# Editing an antibody Fv against an Immunity protein 30 domain-containing protein

Target, an Immunity protein 30 domain-containing protein from Clostridia: MVKPISYISYGENEKKIIKAGIVEIRKVLMGNDKNKKRSLLFALDWFMDPYFKQDISDIHNELVELLQTVVISSTDDDVSEDALQLLCDYEWPPFEILEKNINRVSQRLKPDVLYAVNMDKEI

Starting Fv, numbered sequentially along each chain, its residues marked VH or VL: VH: QVQLVQSGAEVKKPGSSVKVSCKASGYPLRSPSISWVRQAPGQGLEWIGGINAFRNTINYNAKFQGRVTITVDKSTTTAYMELSSLRSEDTAVYFCARNLKLSSPGLMPVWGQGTTVTVSS VL: DIQMTQSPSSLSASVGDRVTITCKASQSIDIFLAWYQQKPGKAPKFLIYALGFSGSGVPDRFSGSGSGTDFTLTISSLQPEDFATYFCQQLFSDPFTFGQGTKLEIK

Computed backbone of the complex, before any changes:
Amino acid sequence: MVKPISYISYGENEKKIIKAGIVEIRKVLMGNDKNKKRSLLFALDWFMDPYFKQDISDIHNELVELLQTVVISSTDDDVSEDALQLLCDYEWPPFEILEKNINRVSQRLKPDVLYAVNMDKEI
Amino acid sequence: QVQLVQSGAEVKKPGSSVKVSCKASGYPLRSPSISWVRQAPGQGLEWIGGINAFRNTINYNAKFQGRVTITVDKSTTTAYMELSSLRSEDTAVYFCARNLKLSSPGLMPVWGQGTTVTVSS
Amino acid sequence: DIQMTQSPSSLSASVGDRVTITCKASQSIDIFLAWYQQKPGKAPKFLIYALGFSGSGVPDRFSGSGSGTDFTLTISSLQPEDFATYFCQQLFSDPFTFGQGTKLEIK
């Protein structure tokens, strides 16, 4: 039997937080509840994907900085990895916060962060 | 906006191979995740496999394992699906599609126009 | 592999009707199911993910429900542009299998 893909439940609560703006997003992502963080990050996939045409231009620059901060500061590698995937999926270097703080990244994620900060190169 | 443009129709003999291309364009598409799906005439949709270019992971539907190869050229943002040892039942329209990646791998919001592959004696 | 079975295989309805299409999974897929619409000669169009997310420009008359093994797509008041084939897809595990389709025809 193939192992199921990891499931994170998310929905209307997360949509409300995102629509409320960067202050509310930051409160969750810098808080202490791993499941809430992951649910919000999974919902952000739908807002950051340009296909869905959600207008996040008012928070975009701050969101990109916040996601980098989550990668380097979260004690939960799953949360850091989710945030890193959003950056790699939808954004482009430079990732200055990641570059300047590579030594704070967990050993498990350091290769992935190094890939992300260099993905504008031929790798 | 993201667009996927596929190569043109192919007519093939049984036993040969076909390689379909899928060029991704639009911002921001740097590390595409692409799935391949086919649809035989008058039939349903069949997931063939997918690639996540960021994680360098490829998953194949076991039905096609050994006959299908999925690749990506990151420099041209073009995905390829090659199907070998073609049979008449491989006659179908072949679609590429971009996945959602974090929240729902396998979900396909953006589709290419399709490539008709006809396998006939 | 998880098999997805749609019911009915085809359905005739009139503009203005309320229509339901069901999809049954061979094992629990929790809530991880998507619906697609396909018109002849076109690629499928993403409609609804069961977690309450919709494709771009999908009208409010489309709604999805269910969990576990039993799922329903509802069109509350059919419009002429809704006559198409509808597919469910499970997103629980690869291969991400589709239902066989439900063809919705004008009565």

All structures and binding changes described here were predicted by computation, not observed in experiments.

## VH A53G + VL D94Y

VH Ala53 had no lasting target contact, and VL Asp94 only grazed target Val2. The modelled interaction got stronger, and this candidate became the current lead. VL Tyr94 rested against target Ile5, while VH Gly53 stayed out of contact. The added hydrophobic contact may have helped, though neither edit was tested alone.

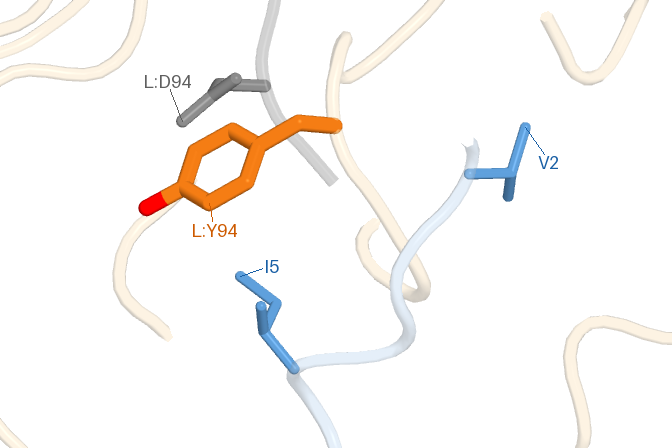
VL D94Y beside target Val2 and Ile5, with the old side chain gray, the new one orange and target residues blue. Dashes in these pictures mark polar contacts in a single prediction; only those that persist from model to model count as bonds in the text.

## VH S103R + VL Y49F

VH Ser103 hydrogen-bonded to target Tyr10, Asp45 and Trp46, and VL Tyr49 touched Trp46. The candidate was predicted to bind far more weakly. VL Phe49 kept its contact and added target Tyr10, but VH Arg103 touched only Phe42. Losing serine's compact hydrogen-bond network was the likely cost.

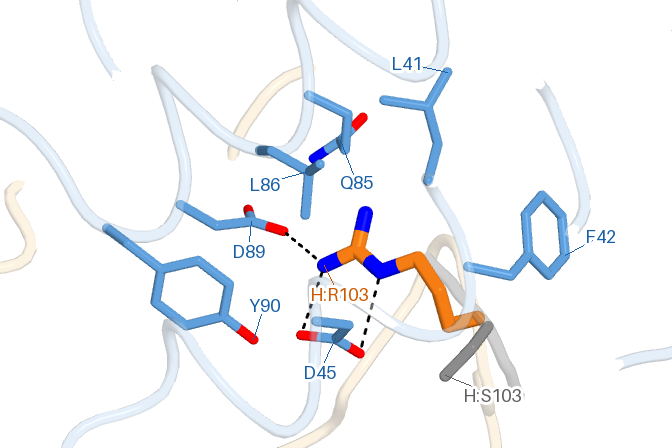
VH S103R among target residues including Phe42, Asp45 and Asp89.

## VH Y27F + VH F54Q

VH Tyr27 brushed target Pro50, while VH Phe54 lay along a target helix at Glu81, Leu84, Gln85 and Cys88. The edits were predicted to weaken binding. VH Phe27 made no stable contact and VH Gln54 reached only Cys88, suggesting that covering this helix mattered.

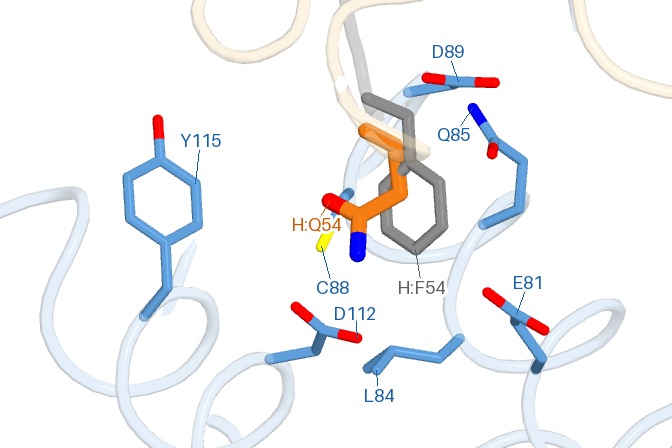
VH F54Q near target Glu81, Leu84, Gln85 and Cys88.

## VH P105L + VL F53G

VH Pro105 skimmed target Ile5, and VL Phe53 sat against Tyr10, Lys15 and Trp46. The modelled interaction got weaker. VH Leu105 found no partner, VL Gly53 retained only faint contacts, and VH Ser103 lost two hydrogen bonds. Removing the ring probably left the target's aromatic patch poorly covered.

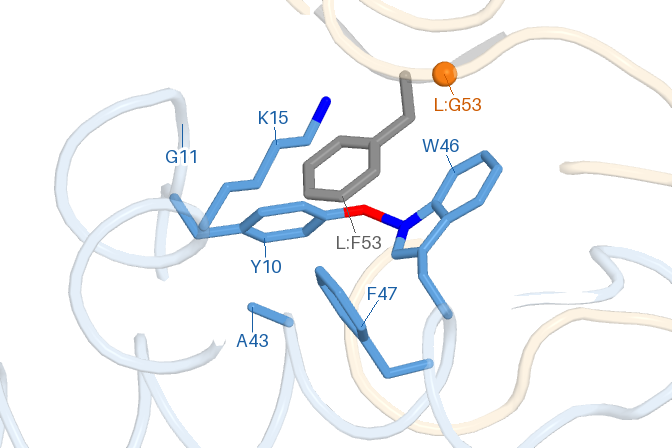
VL F53G beside target Tyr10, Lys15 and Trp46.

## VH L100I + VL S56L + VL F96Q

VH Leu100 touched target Asp45 and Trp46, VL Ser56 touched Tyr51, and VL Phe96 touched Ile5. Predicted binding weakened. All those contacts survived, with VH Ile100 adding target Phe52 and VL Leu56 adding Lys53, so the contacts did not explain the result.

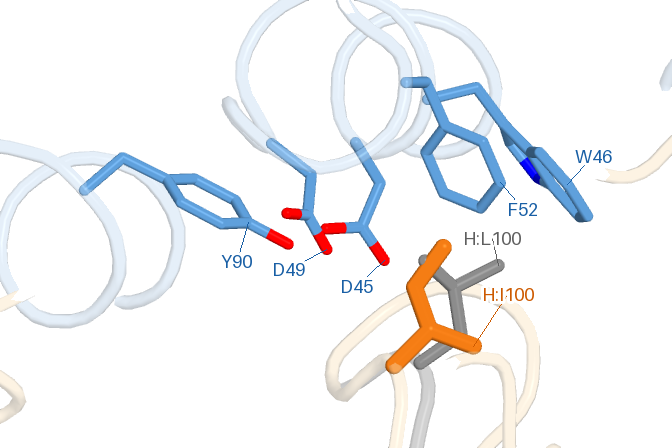
VH L100I near target Asp45, Trp46 and Phe52.

## VH R30I + VH F54S + VH V110Y

VH Arg30 leaned on target Trp92, VH Phe54 on the helix around Gln85, and VH Val110 on Tyr51. The modelled interaction became much weaker. VH Ile30 added target Met119, and VH Ser54 and VH Tyr110 formed new hydrogen bonds. These apparently could not offset reduced helix packing and the lost backbone hydrogen bond from VH Pro109 to target Tyr51.

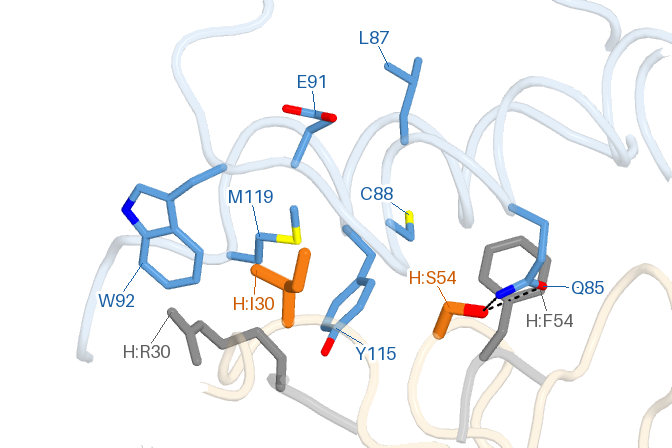
VH F54S and VH R30I with target Gln85, Cys88, Trp92 and Met119.

## VH L100F + VL G55L

VH Leu100 lay against target Asp45 and Trp46, and VL Gly55 hardly reached Phe52. This pair was predicted to weaken binding. Both new side chains touched target Trp46 and Phe52, but neighboring VL residues lost contacts with Tyr10, Lys15 and Tyr51. The extra bulk may have displaced that VL loop.

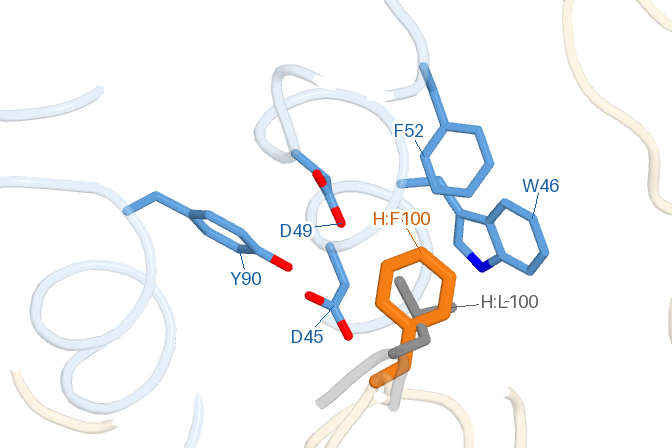
VH L100F beside target Asp45, Trp46 and Phe52.

## VH V110I + VL S54M

VH Val110 contacted target Tyr51, while VL Ser54 grazed Trp46 and Phe52. The candidate was predicted to bind more weakly. Neither larger side chain gained a partner. VL Leu51 lost target Tyr10, but the contacts offered no clear cause.

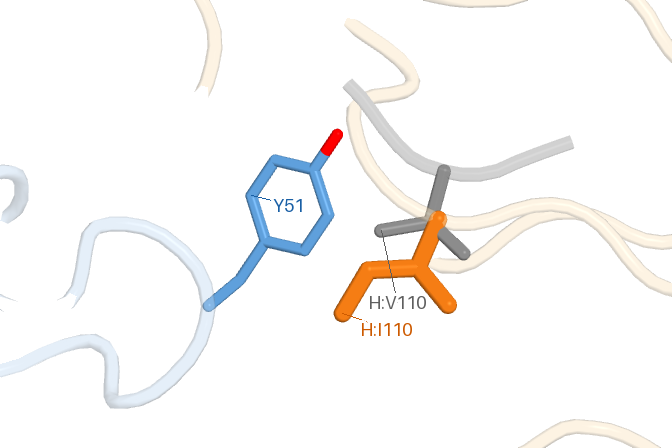
VH V110I next to target Tyr51.

## VH L100Y + VL S56F

VH Leu100 met target Asp45 and Trp46, and VL Ser56 met Tyr51. The modelled interaction weakened. VL Phe56 added target Lys53, but VH Tyr100 left its old partners for Asp89, and VH Lys101 lost its salt bridge to that residue. The bulky ring seemed to have rearranged the loop.

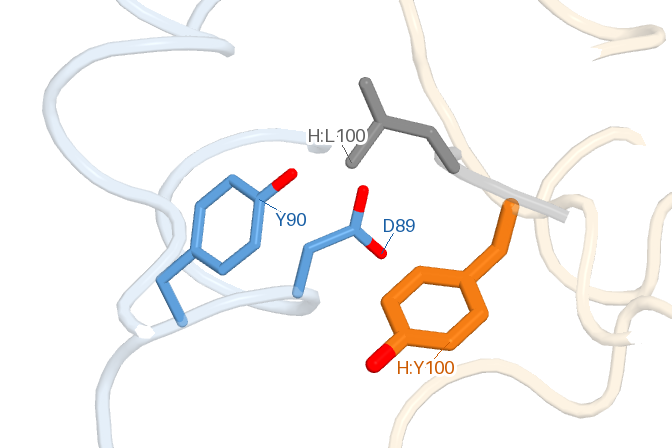
VH L100Y near target Asp89 and Tyr90, with the old binder overlaid on the new pose.

## VH L29S + VL S93R

VH Leu29 only brushed target Asp89, as VL Ser93 did Val2, Lys3 and Ile5. The candidate was predicted to bind more tightly and became the current lead. VH Ser29 hydrogen-bonded to the backbone of target Cys88 and touched Tyr90, while VH Tyr27 gained a hydrogen bond to Asp49. VL Arg93 remained peripheral, so a better-seated VH loop was the likelier explanation, although the edits were not separated.

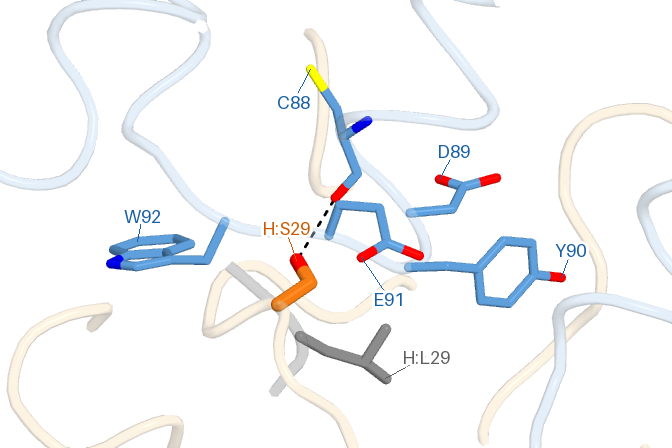
VH L29S near target Cys88, Asp89 and Tyr90, with the old binder overlaid on the new pose.

## VH L100R + VH K101S + VL S54R

In the current lead, VH Leu100 touched target Asp45, Trp46, Asp49 and Phe52, VH Lys101 touched Gln85, and VL Ser54 skimmed Trp46 and Phe52. The edits were predicted to strengthen binding, and all were carried forward. VH Arg100 formed salt bridges with both aspartates, hydrogen-bonded to target Tyr90 and kept the aromatic contacts. The other edited residues gained no partners. Arginine plausibly suited this site by offering the rings an aliphatic stem and the acids a positive tip, though its contribution was not isolated.

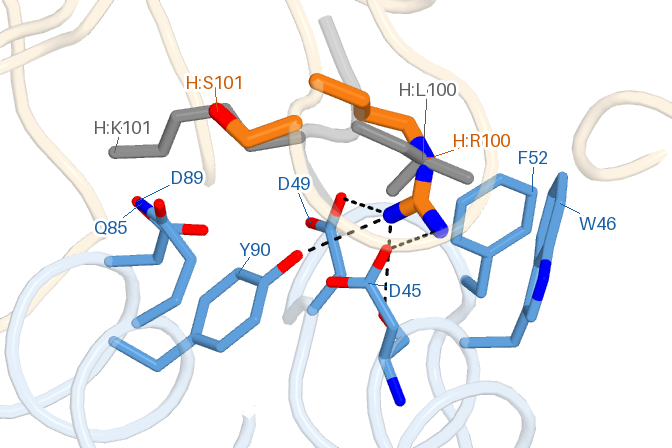
VH L100R and VH K101S with target Asp45, Asp49, Gln85 and Tyr90.

## VH F54R + VL S56F

VH Phe54 now covered target Leu84, Gln85, Cys88 and Asp112, and VL Ser56 contacted Tyr51. Predicted binding was about unchanged, and the current lead stayed. VH Arg54 still lay along the helix and formed salt bridges with target Glu81 and Asp112, while VL Phe56 added Lys53. Charge pairing may have roughly replaced what the lost ring provided.

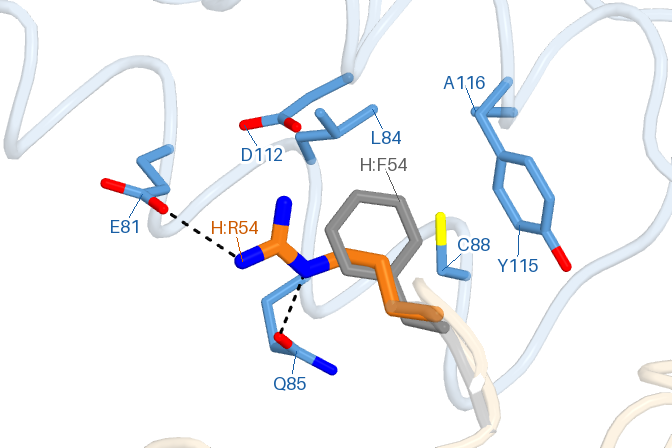
VH F54R among target Glu81, Gln85, Cys88 and Asp112.

## VH S101L + VH S104K

VH Ser101 touched target Gln85, and VH Ser104 touched Trp46. The modelled interaction got far weaker. VH Leu101 kept its partner, but VH Lys104 left Trp46 and merely grazed target Ile5 and Tyr7, while VH Ser103 lost Phe42. Larger side chains probably disturbed the loop's close fit.

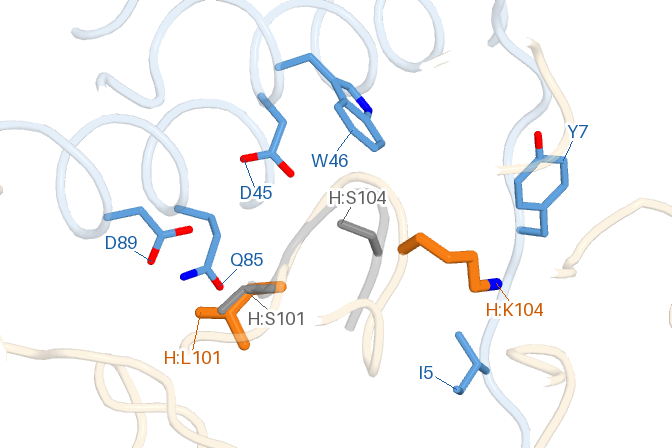
VH S101L and VH S104K with target Ile5, Tyr7, Trp46 and Gln85.

## VH S29I + VH L102I + VL F92W

VH Ser29 bonded to the backbone of target Cys88, VH Leu102 nestled among Phe42, Asp45, Asp82 and Leu86, and VL Phe92 had no lasting contact. The candidate was predicted to bind much more weakly. VH Ile102 kept those partners, and VL Trp92 scarcely reached target Ile5. VH Ile29 lost the hydrogen bond and VH Tyr27 lost target Asp49 and Pro50, suggesting that their loop had come unseated.

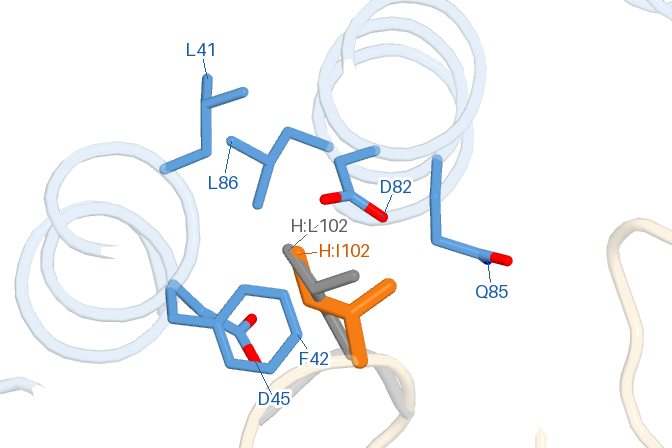
VH L102I among target Phe42, Asp45, Asp82 and Leu86.

## The final design and what the predictions favored

The best design carried VH L29S + A53G + L100R + K101S and VL S54R + S93R + D94Y, and was predicted to bind far more tightly than the starting Fv.

Final sequence: VH: QVQLVQSGAEVKKPGSSVKVSCKASGYPSRSPSISWVRQAPGQGLEWIGGINGFRNTINYNAKFQGRVTITVDKSTTTAYMELSSLRSEDTAVYFCARNRSLSSPGLMPVWGQGTTVTVSS VL: DIQMTQSPSSLSASVGDRVTITCKASQSIDIFLAWYQQKPGKAPKFLIYALGFRGSGVPDRFSGSGSGTDFTLTISSLQPEDFATYFCQQLFRYPFTFGQGTKLEIK

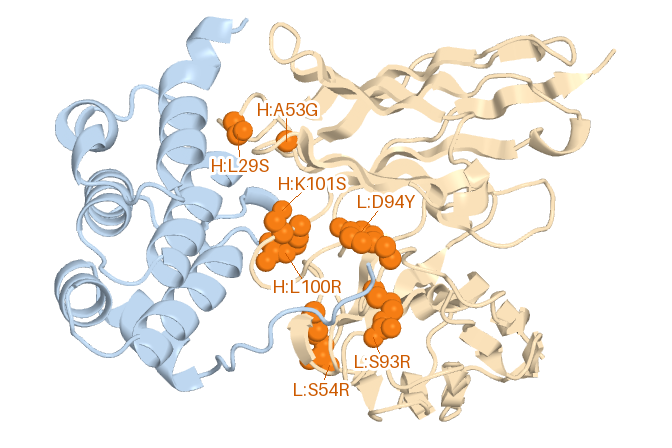
The whole final complex, with the target pale blue, the binder pale orange and side chains that differ from the start as orange spheres.

The predictions favored an interface centered on the third VH hypervariable loop: arginine at VH 100 for target Asp45 and Asp49, leucine at VH 102 against Phe42 and Leu86, and small serines at VH 101, 103 and 104, with VH Ser103 hydrogen-bonding to Asp45 and Trp46. Around it, they favored hydrogen-bonding side chains at VH 27 and 29, phenylalanine or arginine at VH 54 along the target's Gln85 helix, and an aromatic ring at VL 53 over Tyr10 and Trp46.

They disfavored isoleucine or aromatic rings at VH 100, enlarging those serines, and shrinking VH 54 or VL 53. Extra hydrophobic contacts alone did not reliably help. Because every candidate combined edits, these preferences for individual positions remained inferences.